User: This site poses a mixed problem: exposed tryptophans and a phenylalanine sit among acids and arginines, so a binder must cover greasy rings and still answer charges of both signs. The target is a retrotransposon protein from Cucumis melo var. makuwa, and the binder is a nanobody, numbered sequentially along the chain shown.
Target sequence: MKLKGKMDETEPMTETNGTVTDRSKYKKLEMPMFLGENPESWVYRAEHFFEINNLPESEKVKVAVVSFGQDEVDWYRWSHNRKKVESWEDLKSRMFEFFQTRDKRV
Starting nanobody: QVQLQESGGGLVQAGGSLRLSCAASGYTLSDLFMGWYRQAPGKEREFVAAINRRGRAGYADSVKGRFTISRDNAKNTVYLQMNSLKPEDTAVYYCAADKLTDDGPEYWGQGTQVTVSS

Computed backbone of the complex, before any changes:
């Protein structure tokens, strides 16, 4: 794979705009901040961010926590001190437990 | 010295309610992450509820929908309203204040007994 070259016409759908070919770096400011509201909606968007940026599993928790507001970082520290966060799935479960304000039954 | 004092425990029939209070002296609770924990005989202490400085609360699954934690910063007090109590809720209930260090909550009350009879 000699990506040395550039990415000419590799975009199959020819989105008329620029392609997503230039993913040499992410902008953390594009990931939505989590301010304690609607954790399911925030997780949905975070997971799309992870997928678009091909983020490895080992980085997901770190990137997510960087996008937390101050009170949510405090919660993360409290939660992590109580029991070490071992994975993104673990973090998601705890976020739903603490920040989900309505019962999930429809 | 920081002191946390729980009150409001007691004996209650299943289906009943109790309200626990946790009053602090020697320190202001308003910026602290506060929590309620409980320990039943022969079991490890477990998380029940926590509340952040802005009043957002979280609960263990076993109490969600039945218990409500709240804080009154003017009275330097945290509350746990316990409704629809079950025998499984029988435990010593502890209030704790967390400064979010690596060692977990730094200040604990002495506990108040809650006993739920069937």
């Amino acid at each position: 794979m000699k990506l040395k070259g550039k990415m000419d016409e590799t975009e199959p759908m020819t989105e008329t705009n620029g392609t997503v070919t230039d993913r040499s770096k992410y902008k953390k400011l594009e990931m939505p901040m989590f301010l304690g509201e609607n954790p399911e909606s925030w997780v949905y968007r975070a997971e799309h961010f992870f997928e678009i940026n091909n983020l490895p599993e080992s980085e997901k928790v770190k990137v997510a926590v960087v996008s937390f507001g101050q009170d949510e970082v405090d919660w993360y520290r409290w939660s992590h001190n109580r029991k070490k966060v071992e994975s993104w799935e673990d973090l998601k479960s705890r976020m739903f437990e603490f920040f989900q304000t309505r019962d999930k039954r429809v | 010295q920081v002191q946390l004092q729980e009150s409001g425990g007691g004996l209650v029939q299943a289906g009943g309610s109790l309200r626990l209070s946790c009053a602090a002296s020697g320190y202001t609770l308003s910026d602290l992450f506060m929590g309620w924990y409980r320990q039943a005989p022969g079991k490890e202490r477990e998380f029940v509820a926590a509340i952040n400085r802005r009043g957002r609360a979280g609960y263990a699954d076993s109490v969600k929908g039945r218990f409500t934690i709240s804080r009154d910063n003017a009275k330097n007090t945290v509350y746990l309203q316990m409704n629809s109590l079950k025998p499984e809720d029988t435990a010593v209930y502890y209030c704790a204040a967390d400064k979010l260090t690596d060692d977990g909550p730094e200040y604990w009350g002495q506990g108040t007994q809650v006993t739920v009879s069937s």
How does the starting design meet the site, and how firm is the evidence?

Reply: Nothing here was tested at the bench; the structures and every effect on binding are a model's predictions. In the starting model, binder Phe33 and Ala50 lie against target Trp78 and Phe98, with Phe33 also reaching Trp75. Binder Arg53 and Arg54 pair with target Asp71, and Leu100, in the third loop, covers target Asp74 and Trp78.

User: The first candidate changes alanine 50 to tyrosine, arginine 56 to valine and glutamate 106 to leucine. Arg56, in the second loop, pairs with target Glu37 and lies on Gly36 and Phe99; Glu106 has no steady contact. What happens?

Reply: The candidate is predicted to weaken binding, so all three edits are dropped. The model finds no dependable placement for the new side chains. Losing Arg56's charge may contribute, but the edits came together and none can be blamed alone.

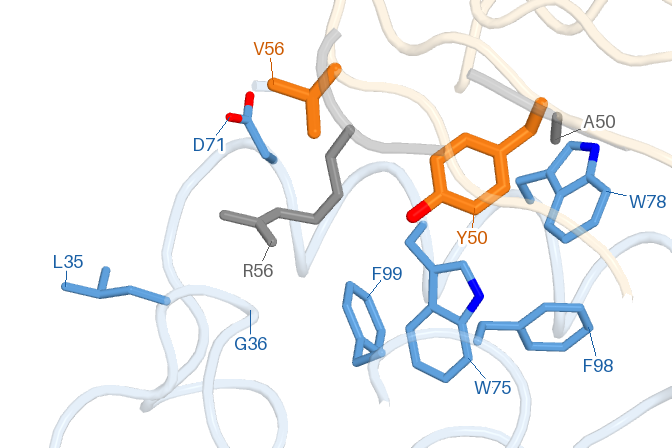
Arginine 56 to valine and alanine 50 to tyrosine, near target Gly36, Trp75, Trp78 and Phe98; old side chains are gray, new ones orange and target residues blue. In every panel, a dashed line is a polar contact in that particular model; the discussion ignores those that don't recur across predictions.

User: Next, phenylalanine 33 to glutamate, in the first loop, with arginine 53 to lysine. Phe33 covers target Trp75, Trp78 and Phe98, while Arg53 pairs with Asp71. Does the pair help?

Reply: By the model, this candidate is far less likely to bind, and the working design stays as it was. Neither new residue is placed reliably. A likely factor is glutamate's charge, which suits a cluster of aromatic rings poorly; the lysine's share is unknown.

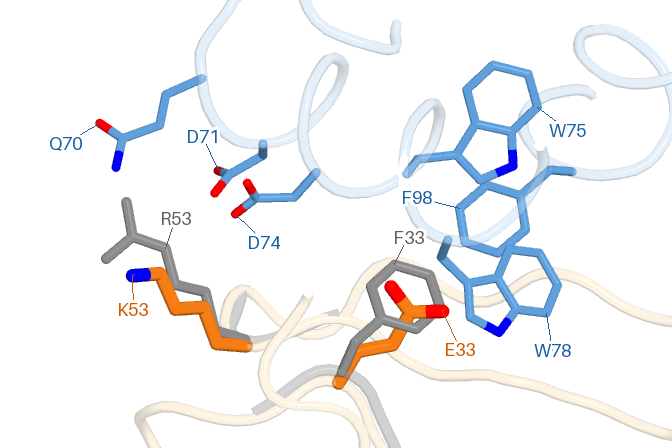
Phenylalanine 33 to glutamate and arginine 53 to lysine, laid onto the earlier design's pose, near target Asp71, Trp75, Trp78 and Phe98.

User: What if position 33 stays greasy but shrinks? This candidate takes phenylalanine 33 to valine, asparagine 52 to alanine and tyrosine 59 to histidine. Asn52 and Tyr59 make only marginal contact, with target Asp71 and Glu97.

Reply: A large predicted loss; none of the edits is kept. The interface can't be modelled with confidence. Valine is smaller than phenylalanine and has no ring, so it probably covers the tryptophans less well, though the other two edits cloud the reading.

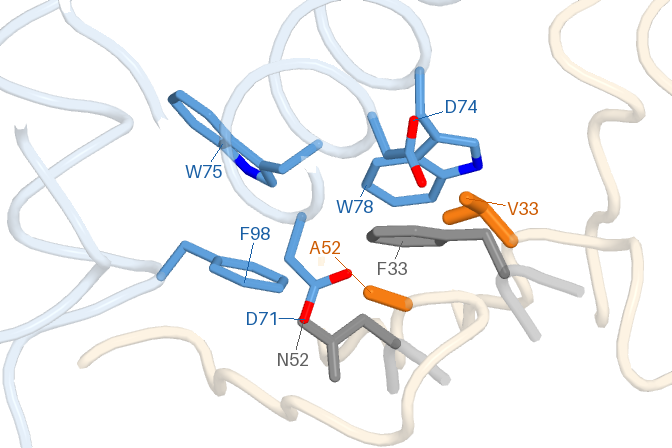
Phenylalanine 33 to valine and asparagine 52 to alanine, near target Asp71, Trp75, Trp78 and Phe98.

User: Now alanine 57 to tyrosine, tyrosine 59 to glutamine and leucine 100 to lysine. Ala57 and Tyr59 graze target Phe98 and Glu97. Leu100 lies on Asp74 and Trp78, and its backbone hydrogen-bonds to Arg77. Could a lysine use that nearby acid?

Reply: Predicted affinity decreases sharply, and the working design is unchanged. No trustworthy new contacts emerge, so any pairing with Asp74 is unproven. Putting a charge where leucine met Trp78 may be costly, but the three edits can't be separated.

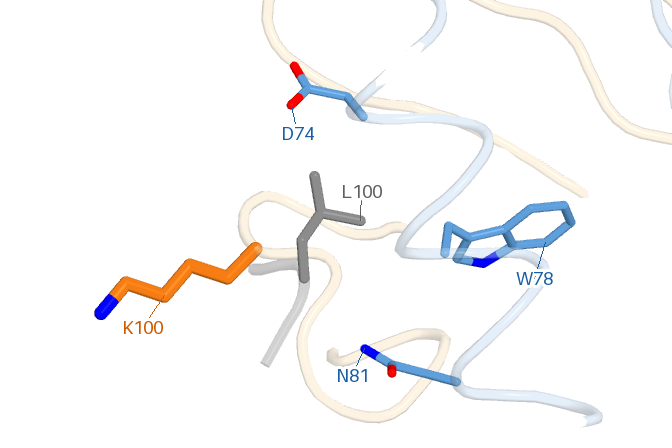
Leucine 100 to lysine, near target Asp74, Trp78 and Asn81.

User: Phenylalanine 33 to valine returns, this time with arginine 56 to lysine. Arg56 still pairs with target Glu37 and Phe33 still covers the aromatic patch. Does keeping the positive charge at 56 rescue the valine?

Reply: The candidate is predicted to diminish binding greatly, and both edits are discarded. Again the model settles on no clear arrangement. The smaller side chain at 33 is a plausible weakness, as before, but lysine 56 may matter too.

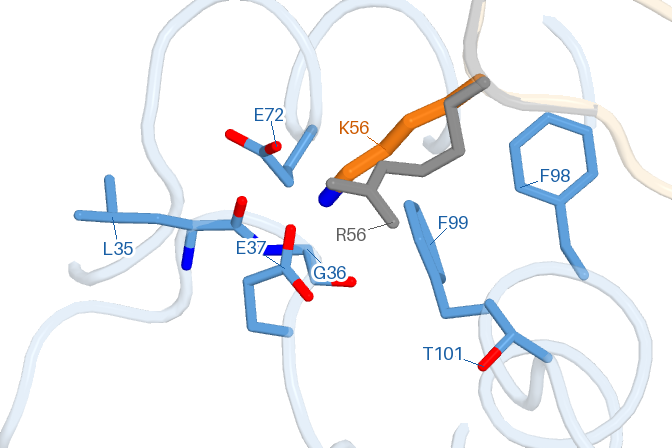
Arginine 56 to lysine, laid onto the earlier design's pose, near target Gly36, Glu37, Glu72 and Phe99.

User: A single edit now: aspartate 31 to arginine, in the first loop. Asp31 has no steady contact with the target. Can it matter?

Reply: It is predicted to strengthen binding, so arginine 31 joins the working design. The new arginine touches nothing steadily either. Elsewhere, binder Arg53 moves its salt bridge from target Asp71 to Asp74, and the backbone of Ala97 bonds to Arg82. Replacing a negative charge with a positive one may suit the acids on this face, but the contacts don't show how.

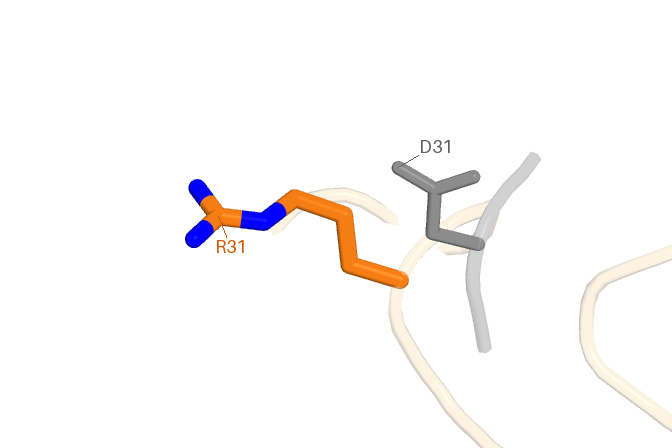
Aspartate 31 to arginine, with no target residue close enough to be drawn.

User: On that background, alanine 50 to tyrosine and glutamate 106 to leucine come back, now with asparagine 52 to threonine. Ala50 lies on target Trp78, Asn52 only grazes Asp71, and Glu106 now pairs with Arg82. Is the result different?

Reply: Yes, a predicted gain, and all three edits are carried forward. The nanobody shifts on the target. Tyr50 now spans Trp75, Trp78 and Phe98; Thr52 hydrogen-bonds to Asp71 and lies against it and Asp74; Leu106 rests on Arg82. An aromatic side chain plausibly suits the ring cluster, but credit belongs to the set.

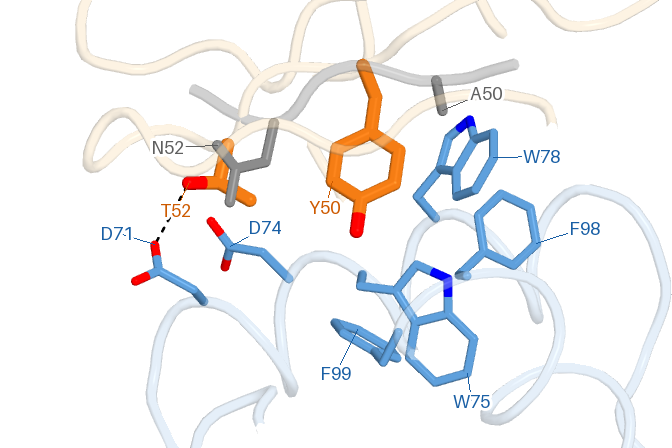
Alanine 50 to tyrosine and asparagine 52 to threonine, near target Asp71, Asp74, Trp75, Trp78 and Phe98.

User: The next candidate tries leucine 100 to isoleucine, proline 105 to serine and leucine 106 back to glutamate. Leu100 covers target Asp74, Arg77 and Trp78; Pro105 has slight contact with Arg82, and Leu106 lies on it. What does the model say?

Reply: Binding is predicted to weaken severely, so the working design keeps leucine 100, proline 105 and leucine 106. The altered loop has no reliable placement. Isoleucine is as greasy as leucine but differently branched, so shape may count at 100; the companion edits leave that open.

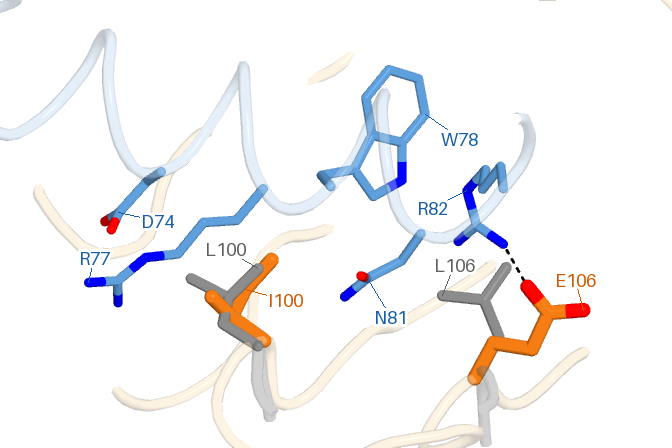
Leucine 100 to isoleucine and leucine 106 to glutamate, near target Asp74, Trp78, Asn81 and Arg82.

User: Threonine 52 to serine, alone. Thr52 hydrogen-bonds to target Asp71 and lies against Asp71 and Asp74. Serine keeps the hydroxyl, so is this a small matter?

Reply: Not to the model: predicted affinity decreases by a wide margin, and threonine stays. Serine keeps the hydrogen bond to Asp71 but loses the packing, and the backbone bond from binder Arg53 to Asp74 goes as well. The missing methyl group is the likely cause, since it is all that was removed.

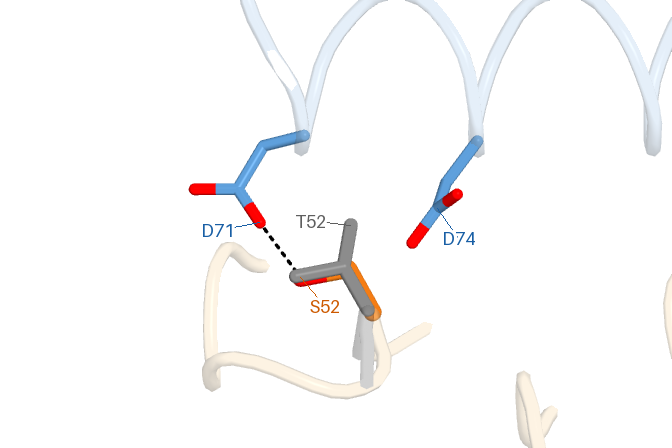
Threonine 52 to serine, near target Asp71 and Asp74.

User: Arginine 53 to lysine is next, with glycine 104 to alanine and leucine 106 to valine. Arg53 pairs with target Asp74 and bonds to it through its backbone, though it sits near the like-charged Arg77. Gly104's backbone bonds to Arg82, and Leu106 lies on Arg82.

Reply: This candidate is less likely to bind, by the model, and is set aside. Lysine 53 hardly meets Asp74, while Ala104 and Val106 have no steady contact. Binder Asp98 also loses its salt bridge to Arg82. Valine's shorter side chain may reach Arg82 less well, but the losses can't be assigned edit by edit.

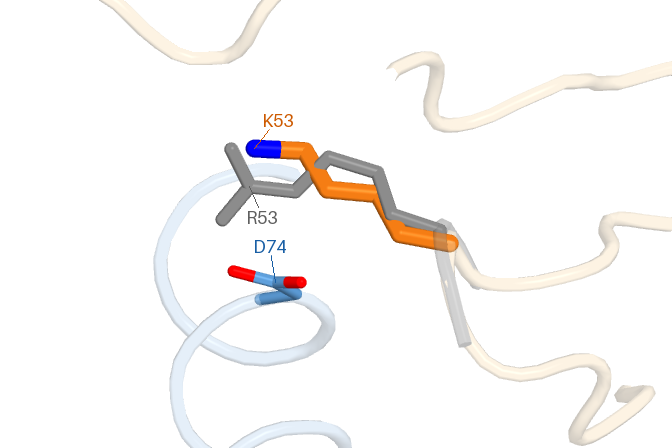
Arginine 53 to lysine, near target Asp74.

User: What about tyrosine 50 back to alanine, alanine 57 to proline and leucine 106 to glutamate? Tyr50 covers target Trp75, Trp78 and Phe98, Ala57 has no steady contact, and Leu106 lies on Arg82.

Reply: A steep predicted loss; the working design stands. Ala50 keeps only Phe98, Pro57 merely brushes that same ring, and Glu106 has slight contact with Trp78 rather than a pairing with Arg82. The whole pose shifts too. Less aromatic cover at 50 is a reasonable partial explanation.

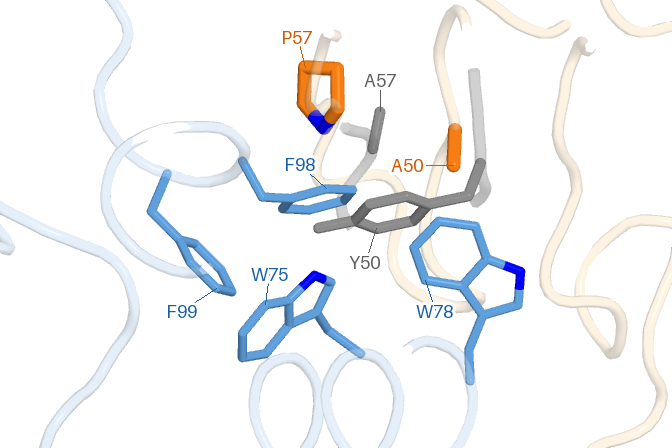
Tyrosine 50 to alanine and alanine 57 to proline, near target Trp75, Trp78, Phe98 and Phe99.

User: Then tyrosine 50 to histidine with aspartate 98 to tyrosine. Tyr50 spans the aromatic patch, and Asp98, in the third loop, pairs with target Arg82. Would a smaller ring at 50 and a larger one at 98 balance out?

Reply: The model expects much poorer binding, so neither edit is kept. It offers no confident view of the new contacts. Tyrosine 98 cannot replace aspartate's negative charge opposite Arg82, which may hurt, but histidine 50 is an equal suspect.

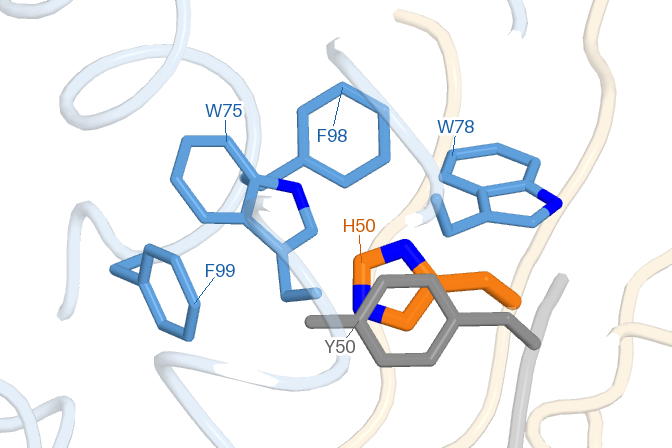
Tyrosine 50 to histidine, near target Trp75, Trp78, Phe98 and Phe99.

User: Arginine 56 to alanine and aspartate 103 to leucine come together. Arg56 pairs with target Glu72, hydrogen-bonds to the backbone of Leu35 and lies on Asp71. Asp103 bonds to Asn81 through its backbone. Doesn't this discard a good salt bridge?

Reply: It does, yet the candidate is predicted to boost binding, and both edits enter the working design. Ala56 still touches Asp71. Leu103 keeps the backbone bond and adds packing on His80, while binder Asp98 gains a hydrogen bond to Asn81. Binder Asp102 loses its salt bridge to Arg77. Leucine's added greasy contact may help, but the pair shares the credit.

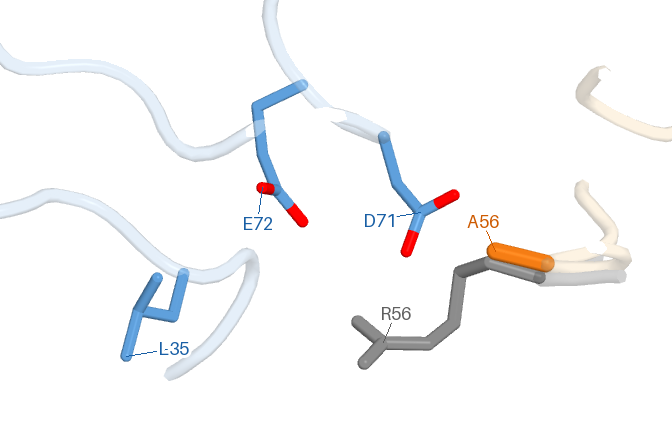
Arginine 56 to alanine, near target Leu35, Asp71 and Glu72.

User: Now phenylalanine 33 to tyrosine, arginine 54 to lysine and leucine 103 to glycine. Phe33 lies on target Asp74, Trp75 and Trp78. Arg54 pairs with Asp71 and hydrogen-bonds to Gln70, and Leu103 covers His80.

Reply: Predicted affinity decreases markedly, and all three are rejected. The new contacts are unresolved. Glycine has no side chain to cover His80, a probable loss; whether tyrosine's hydroxyl or lysine 54 also hurts can't be told.

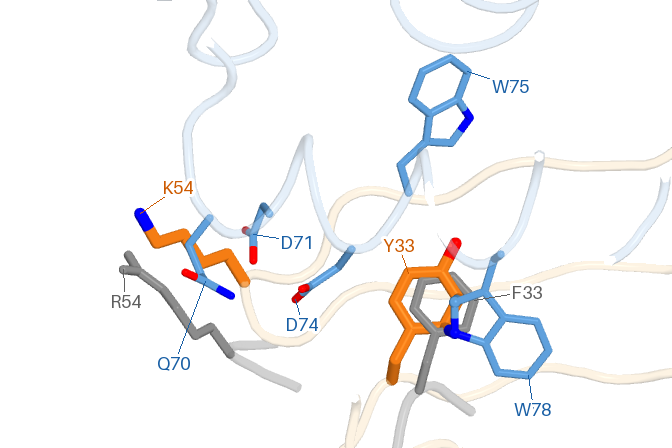
Phenylalanine 33 to tyrosine and arginine 54 to lysine, near target Gln70, Asp71, Asp74, Trp75 and Trp78.

User: Threonine 52 to histidine, by itself. Thr52 still bonds to target Asp71 and lies against Asp71 and Asp74. Could histidine do more beside two acids?

Reply: The model says no: the edit is predicted to diminish binding heavily, and threonine remains. Histidine's position is not predicted reliably. Its bulkier ring may not fit where the compact threonine does.

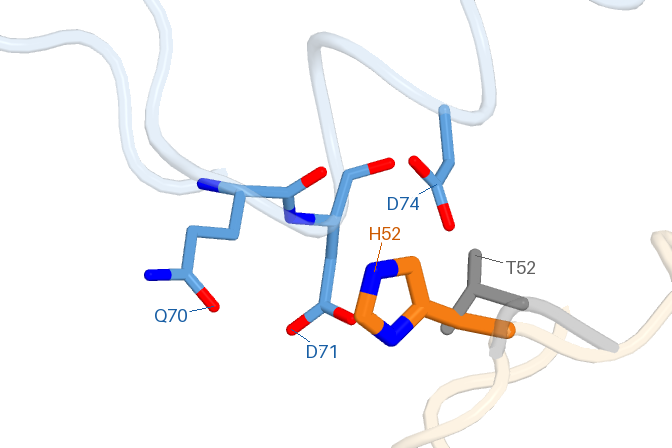
Threonine 52 to histidine, laid onto the earlier design's pose, near target Gln70, Asp71 and Asp74.

User: And tyrosine 50 to tryptophan, alone? Tyr50 covers target Trp75, Trp78 and Phe98, so a larger ring might cover more.

Reply: It does cover more, reaching Phe99 as well, and binder Arg54 gains packing on Asp71. Even so, this is a large predicted loss, and tyrosine stays. The contacts don't explain it; tryptophan's extra bulk may carry a cost they don't show.

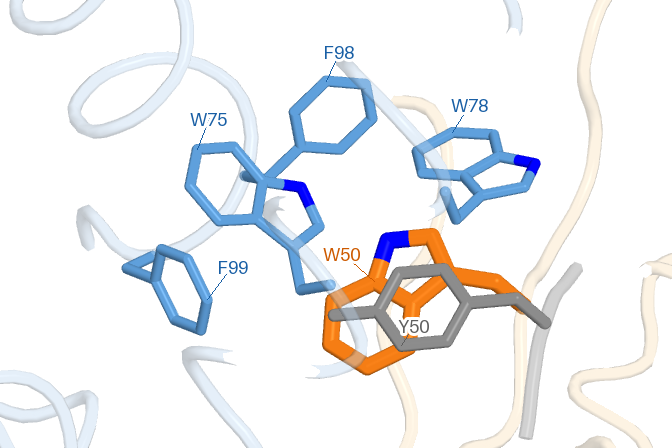
Tyrosine 50 to tryptophan, near target Trp75, Trp78, Phe98 and Phe99.

User: Leucine 100 to methionine, also alone. Leu100 lies on target Asp74, Arg77 and Trp78, with its backbone bonded to Arg77. Is one greasy side chain as good as another?

Reply: Not by this model, which makes the candidate far less likely to bind; leucine is retained. Methionine's contacts are not resolved. Its longer, more flexible side chain may fit less well.

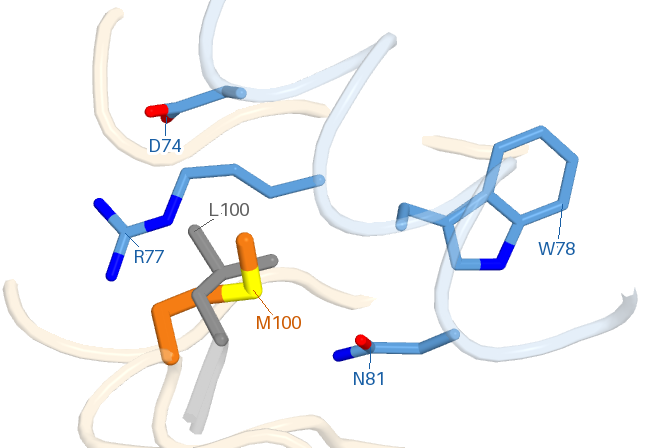
Leucine 100 to methionine, laid onto the earlier design's pose, near target Asp74, Arg77, Trp78 and Asn81.

User: Where does that leave the design?

Reply: The overall best is the working design after arginine 56 to alanine and aspartate 103 to leucine. It also carries arginine 31, tyrosine 50, threonine 52 and leucine 106, and is predicted to bind far better than the start.
Final nanobody: QVQLQESGGGLVQAGGSLRLSCAASGYTLSRLFMGWYRQAPGKEREFVAYITRRGAAGYADSVKGRFTISRDNAKNTVYLQMNSLKPEDTAVYYCAADKLTDLGPLYWGQGTQVTVSS

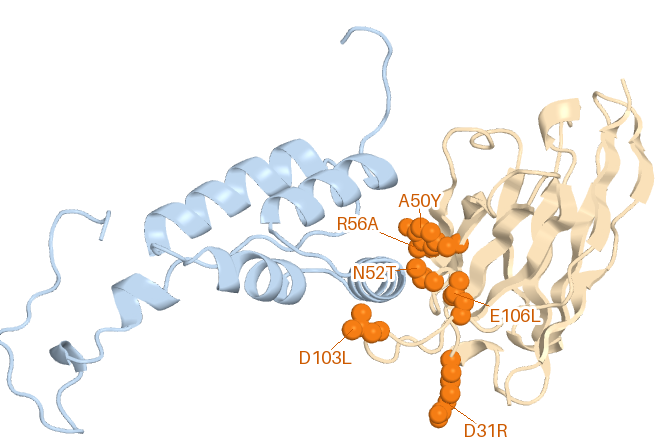
The whole final complex, target pale blue and binder pale orange, with side chains that differ from the start as orange spheres.

User: So what does this target want from a binder?

Reply: The predictions favor an aromatic and greasy core with charges placed around it. Binder positions 33 and 50 cover target Trp75 and Trp78. Phenylalanine is favored at 33, though every replacement there came with other edits. Tyrosine is favored at 50, where tryptophan alone fares much worse despite wider contact. Position 100 wants leucine: methionine alone is strongly disfavored, and isoleucine and lysine fail in company.

Threonine suits 52, beside target Asp71 and Asp74; serine and histidine each fail alone. Arginines at 53 and 54 answer those acids, and lysine appears only in losing sets. Aspartate at 98 faces Arg82, while the backbones of 100, 101, 103 and 104 add hydrogen bonds. Leucine at 103 and 106 looks useful, but only as part of winning sets; leucine 106 also appears in a losing one.

The model advises against charge at 33 or 100, and against assuming that a similar or larger side chain will do. Nor is every salt bridge worth protecting: alanine at 56 belongs to the best design, although valine and lysine there came in losing sets. Arginine at 31 is favored on its own evidence, for reasons the contacts leave open.